This site asks a binder to cover a surface that is mostly charged. The target, a Nudix hydrolase domain-containing protein from Actinomycetes, presents strands with small or nonpolar side chains, bordered by arginines and acidic residues. A partner has to fit those strands while paying for every charge it takes out of water.

Target sequence: MAELPRHSVSVAGVVVRDDGRILVIRRADDGRWEPPGGVLELDETFEEGVRREVREETGVAVTVTRLTGVYKNLRRGVVALVFHCTPRTAREVGSSGGASPVDPPVGPRDGEAREVRWMSRDEVERMMLPAYAVRVGDAMARSGVAVRVHDGAVLLDTSAP

The starting design is a 63-residue minibinder with two helices: DDFDDDDFKILEALQRFILMLKRMEREIRRHHHHHGHGGDEMLRTLEKMIRAFRRRMKIFFRQ

Modelled complex:
């Protein structure tokens, strides 16, 4: 019997390329598309978690720029913190001309069948569930931090007190 | 139903295992000049285990 209410914390990055395309991954377990992300680990800052998840799931190194939204999955008890990010160039990753001694990045085909894409905004709207597609628009807003509640598929109306 | 206590026990265990594995990696790296191929193989194994635990957390804790 659970004695204390619990939430888990996840972080994700909406990585926006210079041409406006968004880095997204297809989940192996259900085939749904979402921004790269996952459970924040106990010894990580938010930015460390975002950089790690994006690198591990996509192979892309990023700069984390700002928090753009907080999303509560009411059915799963998950609070997701989502950050706007930009991809780093090879020169930005390595101070000595692009090569740094890091663990090899987990690429899009690292021995598990999963997909990584740079989607347009239109593709995001067509291919992602509403609860996840909205995060891209939130991250591309000029300013502010969205606060939203969803059920794993669609946003829930939370205008009541 | 949606808030399964067993799921959060799994989360806690996976988080603790990841911390333990990270400590082992740091210890191996701290002594890396003495480890040769054995140390490198163990680091690769630990990294695979960490990644597997991360994937399990992502499946259970859908954001």
């Amino acid at each position: 019997m659970a004695e204390l209410p619990r939430h888990s914390v996840s972080v994700a990055g909406v990585v926006v390329r210079d041409d406006g395309r968004i880095l997204v991954i297809r989940r192996a377990d259900d085939g749904r598309w979402e921004p790269p992300g996952g459970v924040l680990e106990l010894d990580e800052t938010f930015e460390e978690g975002v950089r790690r998840e994006v690198r591990e799931e996509t192979g892309v190194a990023v700069t984390v720029t700002r928090l753009t939204g907080v999303y509560k999955n009411l059915r799963r008890g998950v609070v997701a913190l989502v950050f706007h990010c930009t991809p780093r160039t090879a020169r930005e990753v390595g101070s000595s001309g692009g090569a740094s001694p890091v663990d090899p990045p987990v690429g899009p085909r690292d021995g598990e069948a999963r997909e990584v894409r740079w989607m347009s905004r239109d593709e995001v709207e067509r291919m992602m569930l509403p609860a996840y597609a909205v995060r891209v628009g939130d991250a591309m807003a000029r300013s502010g931090v969205a606060v939203r509640v969803h059920d794993g598929a669609v946003l829930l109306d939370t205008s009541a007190p | 139903d949606d808030f399964d206590d067993d799921d959060f026990k799994i989360l806690e265990a996976l988080q603790r295992f990841i911390l333990m594995l990270k400590r082992m990696e740091r210890e191996i790296r701290r002594h890396h000049h003495h480890h040769g191929h054995g140390g490198d193989e163990m680091l690769r194994t630990l990294e695979k285990m960490i990644r597997a635990f991360r994937r399990r957390m992502k499946i259970f804790f859908r954001q």

All structures and outcomes here are computed predictions, with no experiment behind them. Each round edits the working design, the best one so far.

## Round 1: D2V

D2, in the binder's N-terminal loop, lies against target R75 and forms a salt bridge with it. With D2V, the design ranks about the same. Valine keeps the packing without the charge pair, so that bridge probably contributes little. The working design stays as it is.

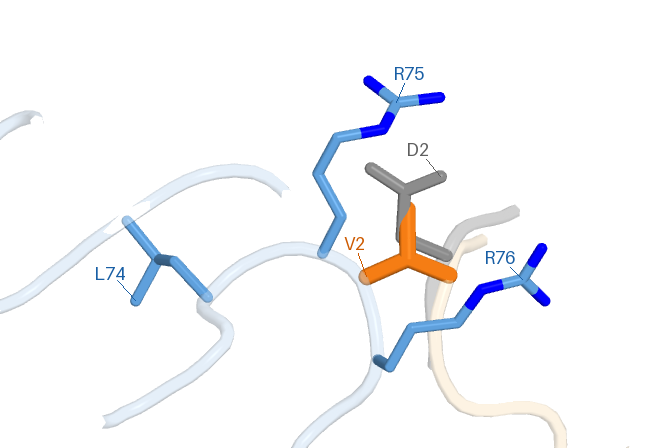
D2V near target L74, R75 and R76, with the old side chain in gray, the new one in orange and target residues in blue. Each close-up shows one of several predicted models, with close polar atoms joined by dashes; the text follows the consensus of the predictions, so the two can differ.

## Round 2: R62P

R62, in the binder's C-terminal tail, bridges to target D30 and makes a backbone hydrogen bond to N73, but also presses against the like-charged R27. R62P ranks better and is carried forward. Proline trades those contacts for packing on target R76, and the neighboring binder F61 settles onto S8 and V78. Relieving repulsion and stiffening the tail may both help.

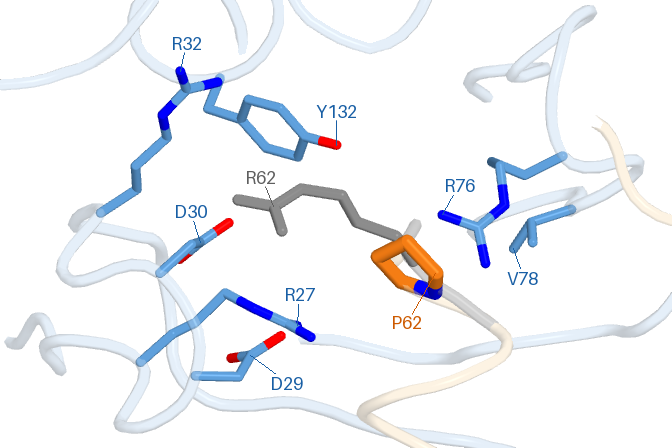
R62P with target R27, D29, D30, R76 and V78.

## Round 3: M57I

M57, on the binder's second helix, rests on target V39. Substituting isoleucine makes the design rank worse, and methionine stays. I57 still reaches V39, but although contacts appear elsewhere, binder L11 loses target S8, I59 loses D29 and F60 loses its backbone bond to R76. Methionine's flexible, unbranched chain may let the helices seat more comfortably.

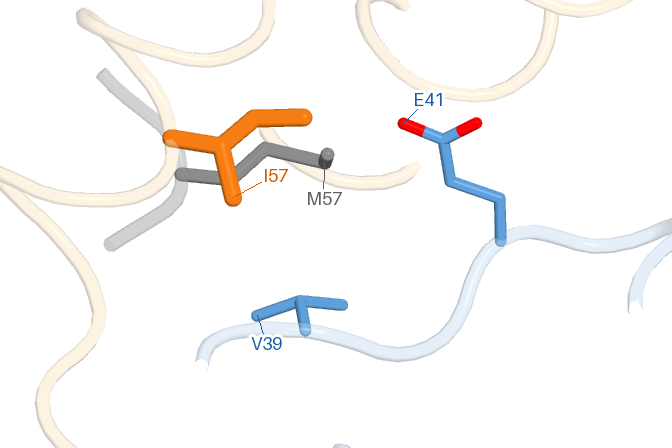
M57I beside target V39 and E41.

## Round 4: F3Y

Binder F3 lies along the target's R75, R76 and G77. F3Y leaves the ranking essentially unchanged and is not kept. The tyrosine finds no steady contact, which suggests that the aromatic packing here is dispensable.

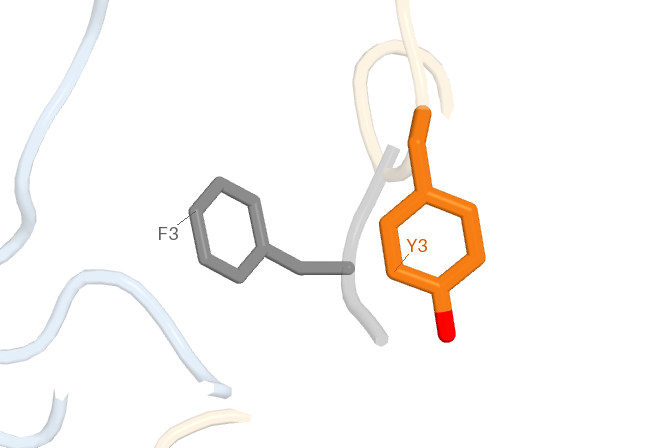
F3Y, with the old binder laid onto the new pose and no target residue near enough to draw.

## Round 5: F60I and Q63P

F60, ending the second helix, meets target R76 through a backbone hydrogen bond. The binder's last residue, Q63, hydrogen-bonds to target E34, P35 and Y132. Together, F60I and Q63P rank better and enter the working design.

I60 keeps the R76 bond, while P63 retains the backbone bond to Y132 and packs on target S10. Binder L11 also gains V39, and K58 packs against G37. A more rigid tail may fit the strands better, though neither edit can be credited alone.

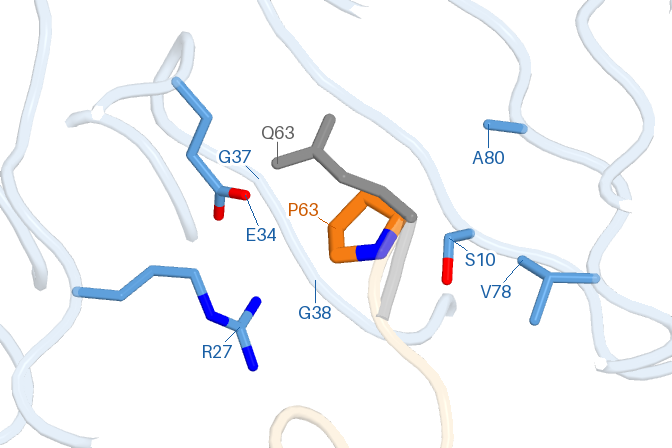
Q63P among target S10, R27, E34, G37 and V78.

## Round 6: D2P, F3P, F8W and R16E

In the working design, binder D2, F3 and R16 have no steady target contact, while F8, on the first helix, covers target R6, H7 and S8. The combination ranks better, and all four edits are kept.

W8 covers the same residues with a larger ring, P3 packs on target R76, and P2 and E16 just graze R75 and L42, respectively. Binder L11 leaves S8. Broader aromatic coverage and a stiffer N-terminus are plausible explanations, but their effects are not separated.

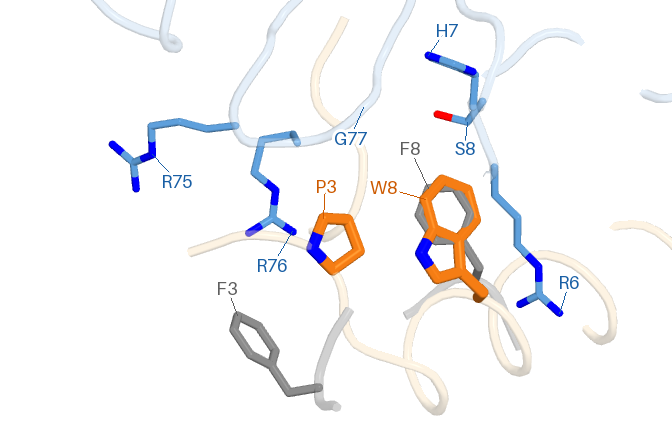
F8W and F3P near target R6, H7, S8, R75 and R76.

## Round 7: E12R and L14R

Neither E12 nor L14, both on the binder's first helix, holds a steady contact with the target. Changing both to arginine ranks worse, so the pair is dropped. The arginines make no steady contact either, and the interface offers no explanation. Added positive charge or the loss of leucine might unsettle the binder's own fold.

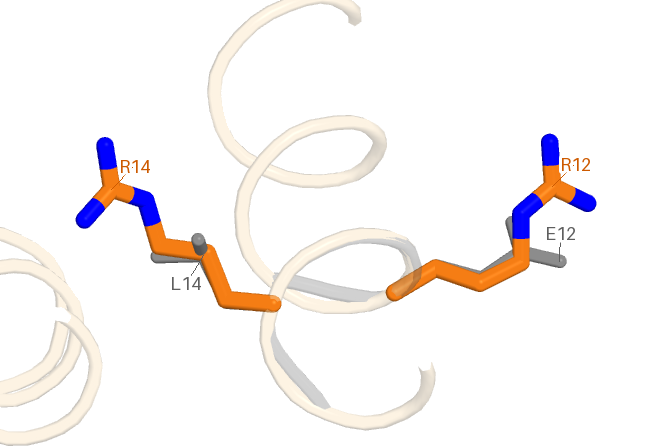
E12R and L14R, with no target residue close enough to show.

## Round 8: I59K

I59, on the binder's second helix, leans on target D29. The ranking holds level with I59K, and isoleucine remains. Lysine packs on D29 without forming a salt bridge, a reminder that neighboring opposite charges need not pair.

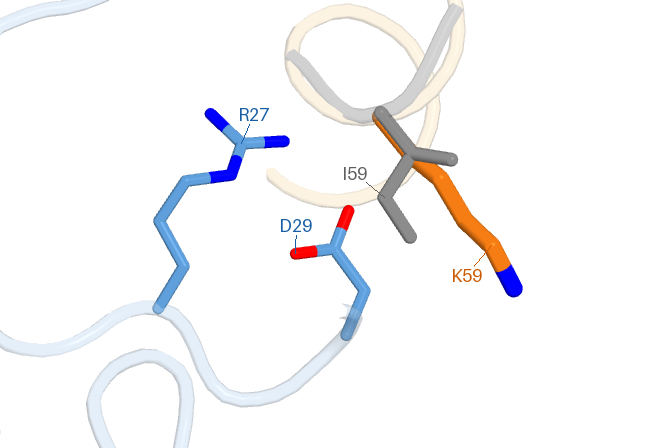
I59K next to target R27 and D29.

## Round 9: K22H, I60W, F61Y and P63R

Binder K22 bridges to target E41 and D43. At the C-terminal end, I60 and P63 make backbone bonds to R76 and Y132, respectively, and F61 sits on S8 and V78. This variant ranks far worse and is discarded.

It has no reliably predicted pose, so new contacts cannot be read. Weakening the charge pairing or crowding the tail with larger side chains could each be responsible.

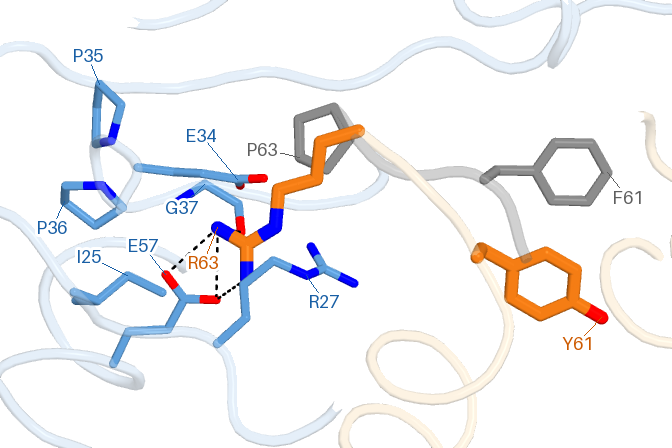
P63R and F61Y with target I25, R27, E34, G37 and E57.

## Round 10: R54Y and F61K

R54, on the binder's second helix, forms salt bridges with target E41 and E56 while lying close to R52. F61 covers S8 and V78. With both replaced, the design ranks far worse, and neither edit survives.

Again the binder cannot be placed with confidence. Tyrosine cannot supply arginine's charge, and lysine would bring a charge to a partly nonpolar patch; either or both could explain the drop.

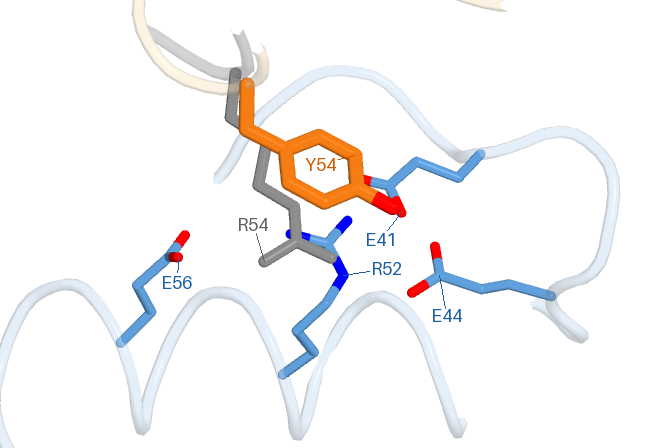
R54Y near target E41, E44, R52 and E56, with the variant laid onto the earlier design's pose.

## Round 11: Q15L

Q15, on the binder's first helix, hydrogen-bonds to the backbone of target L40 and touches L42. Q15L ranks no better and no worse, so glutamine stays. Leucine packs on E41 and L42, perhaps making up for the lost bond.

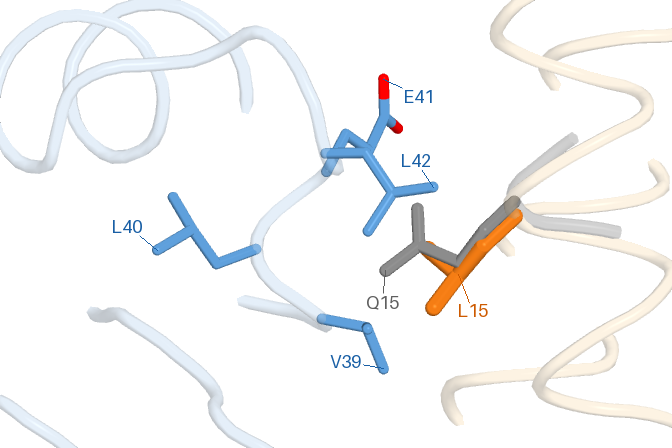
Q15L along target V39, L40, E41 and L42.

## Round 12: Q15L and I59K

These edits now come together, replacing the binder's glutamine at target L40 and L42 and its isoleucine at D29. The ranking is much the same, and the working design stands.

L15 again packs on E41 and L42, while K59 only brushes R27 and D29. Binder D1 gains a bridge to target R75 and P63 touches G37, but R54 no longer packs on E41. The shifts seem to balance.

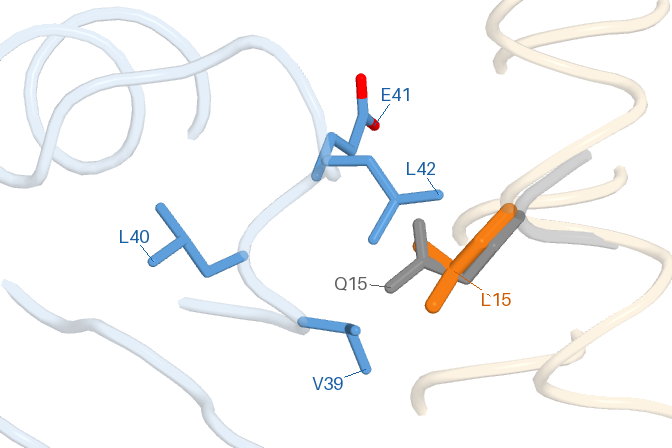
Q15L, in the paired variant, beside target V39, L40, E41 and L42.

## Round 13: R51K

Binder R51, on the second helix, lies against target E56. R51K makes no real difference to the ranking and is set aside. Lysine keeps that contact, so arginine's guanidinium group appears unnecessary here.

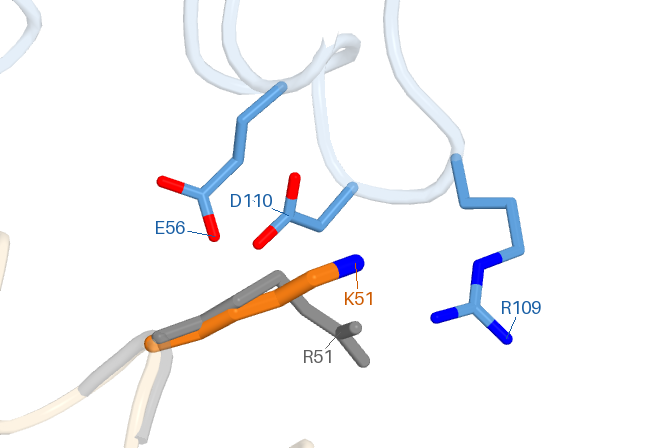
R51K near target E56, R109 and D110.

## Round 14: W8Y, L19F, M57L and P62L

Binder W8 covers target R6 through S8, L19 rests on L42 and D43, M57 on V39, and P62 on R76. The four edits rank far worse and are not kept.

Y8 hydrogen-bonds to the R6 backbone but leaves H7 and S8, F19 holds only D43, and L57 still meets V39. L62 moves to S10, G38 and V78 and takes a backbone bond to R27, while binder K58 loses its own bond to R27 and its packing on R27 and G37. Disturbing K58 may contribute, though no single edit can be blamed.

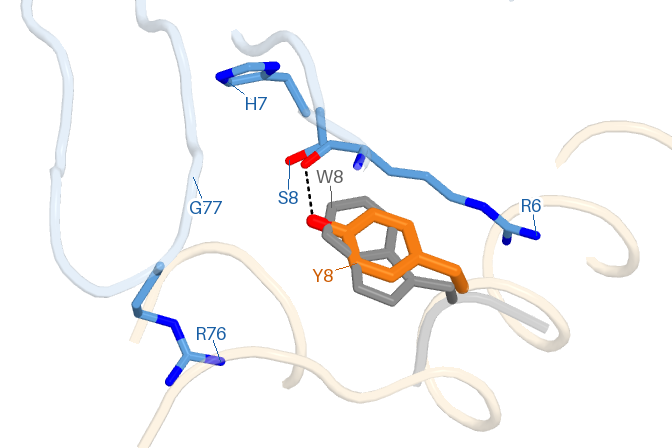
W8Y with target R6, H7, S8, R76 and G77.

## Round 15: L19V and R51N

Binder L19 touches target L42 and D43, and R51 touches E56. Shortening both leaves the design ranked about where it was, and the originals remain. V19 keeps L42, N51 shifts to target D110, and binder P62 loses R76. Both edited positions seem to tolerate smaller side chains.

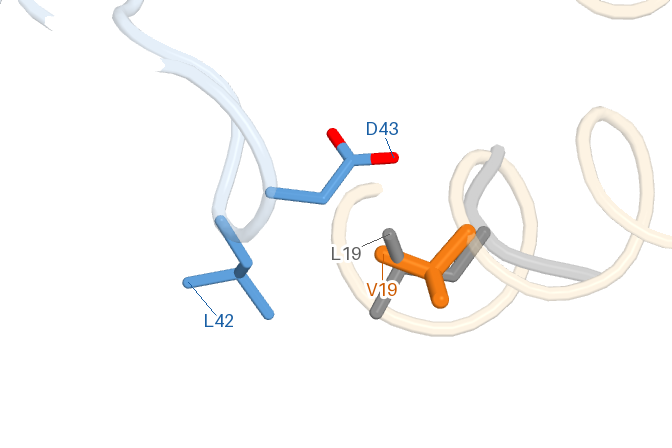
L19V beside target L42 and D43.

## Round 16: D1N, I59T, F61D and P62G

Binder D1 makes a backbone bond to target R76, I59 leans on D29, F61 covers S8 and V78, and P62 rests on R76. The edited design ranks far worse and is dropped.

N1 keeps its bond, but T59 and G62 only skim the target. D61 hydrogen-bonds to S8 and R76 while placing a carboxylate against nonpolar V78. Binder P63 gains R27 and D30, and K58 stops packing on G37. Losing the aromatic ring and loosening the tail are likely costs, though neither is isolated.

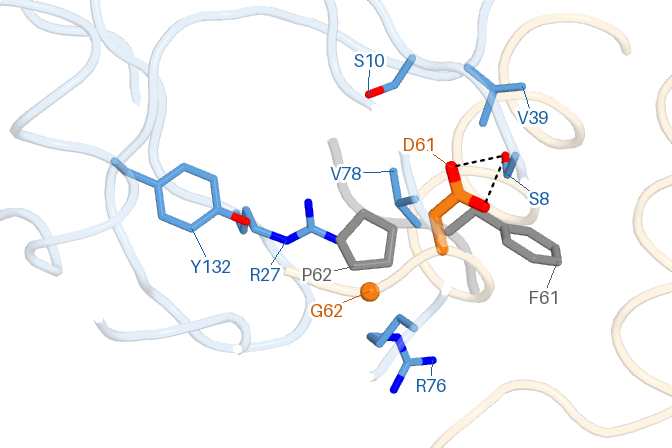
F61D and P62G among target S8, S10, R27, R76 and V78.

## Round 17: H35G

H35, in the loop between the binder's helices, has no steady contact with the target. H35G ranks on a par with the working design and is not adopted. Glycine makes no steady contact either, consistent with a position outside the interface.

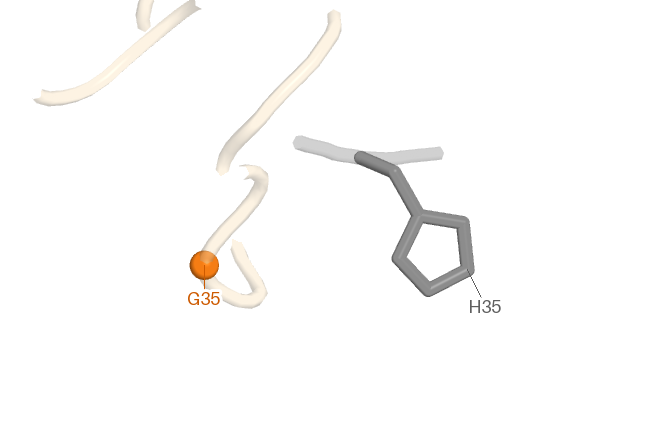
H35G, with the old binder laid onto the new pose and no target residue within drawing range.

## What the target wants

The best design is the one from round 6, carrying D2P, F3P, F8W, R16E, F60I, R62P and Q63P. It ranks far better than the start, and its interface is predicted with confidence.

Final sequence: DPPDDDDWKILEALQEFILMLKRMEREIRRHHHHHGHGGDEMLRTLEKMIRAFRRRMKIIFPP

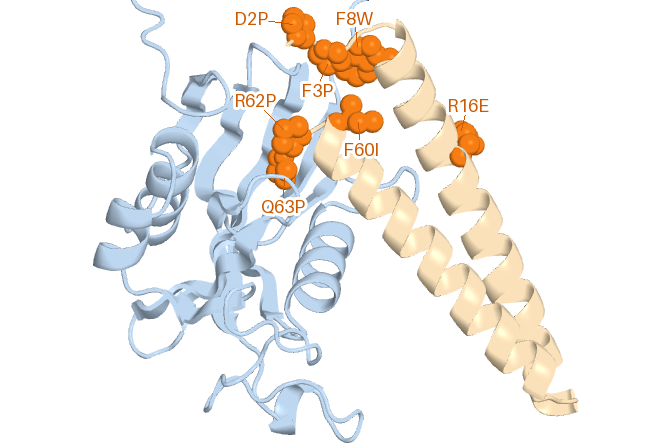
The final complex, with the target in pale blue, the binder in pale orange and side chains that differ from the start as orange spheres.

The predictions favor nonpolar cover on the target's strands: a broad aromatic at binder position 8 over R6 through S8, methionine at 57 on V39, and phenylalanine at 61 on S8 and V78. Around these, positive side chains meet the target's acids, with binder K22 at E41 and D43, R54 at E41 and E56, and K58 at E34 and E57. Those roles are inferred, since K22, R54 and F61 change only alongside other edits and K58 is never varied.

The models also favor a compact, proline-rich tail, with P62 on target R76 and backbone bonds from I60 to R76 and P63 to Y132. Binder positions 2, 3, 15, 19, 35, 51 and 59 tolerate the substitutions tried. The predictions argue against isoleucine at 57, arginines at 12 and 14 together, and combinations that replace F61 or P62 or strip the positive charge from 22 or 54.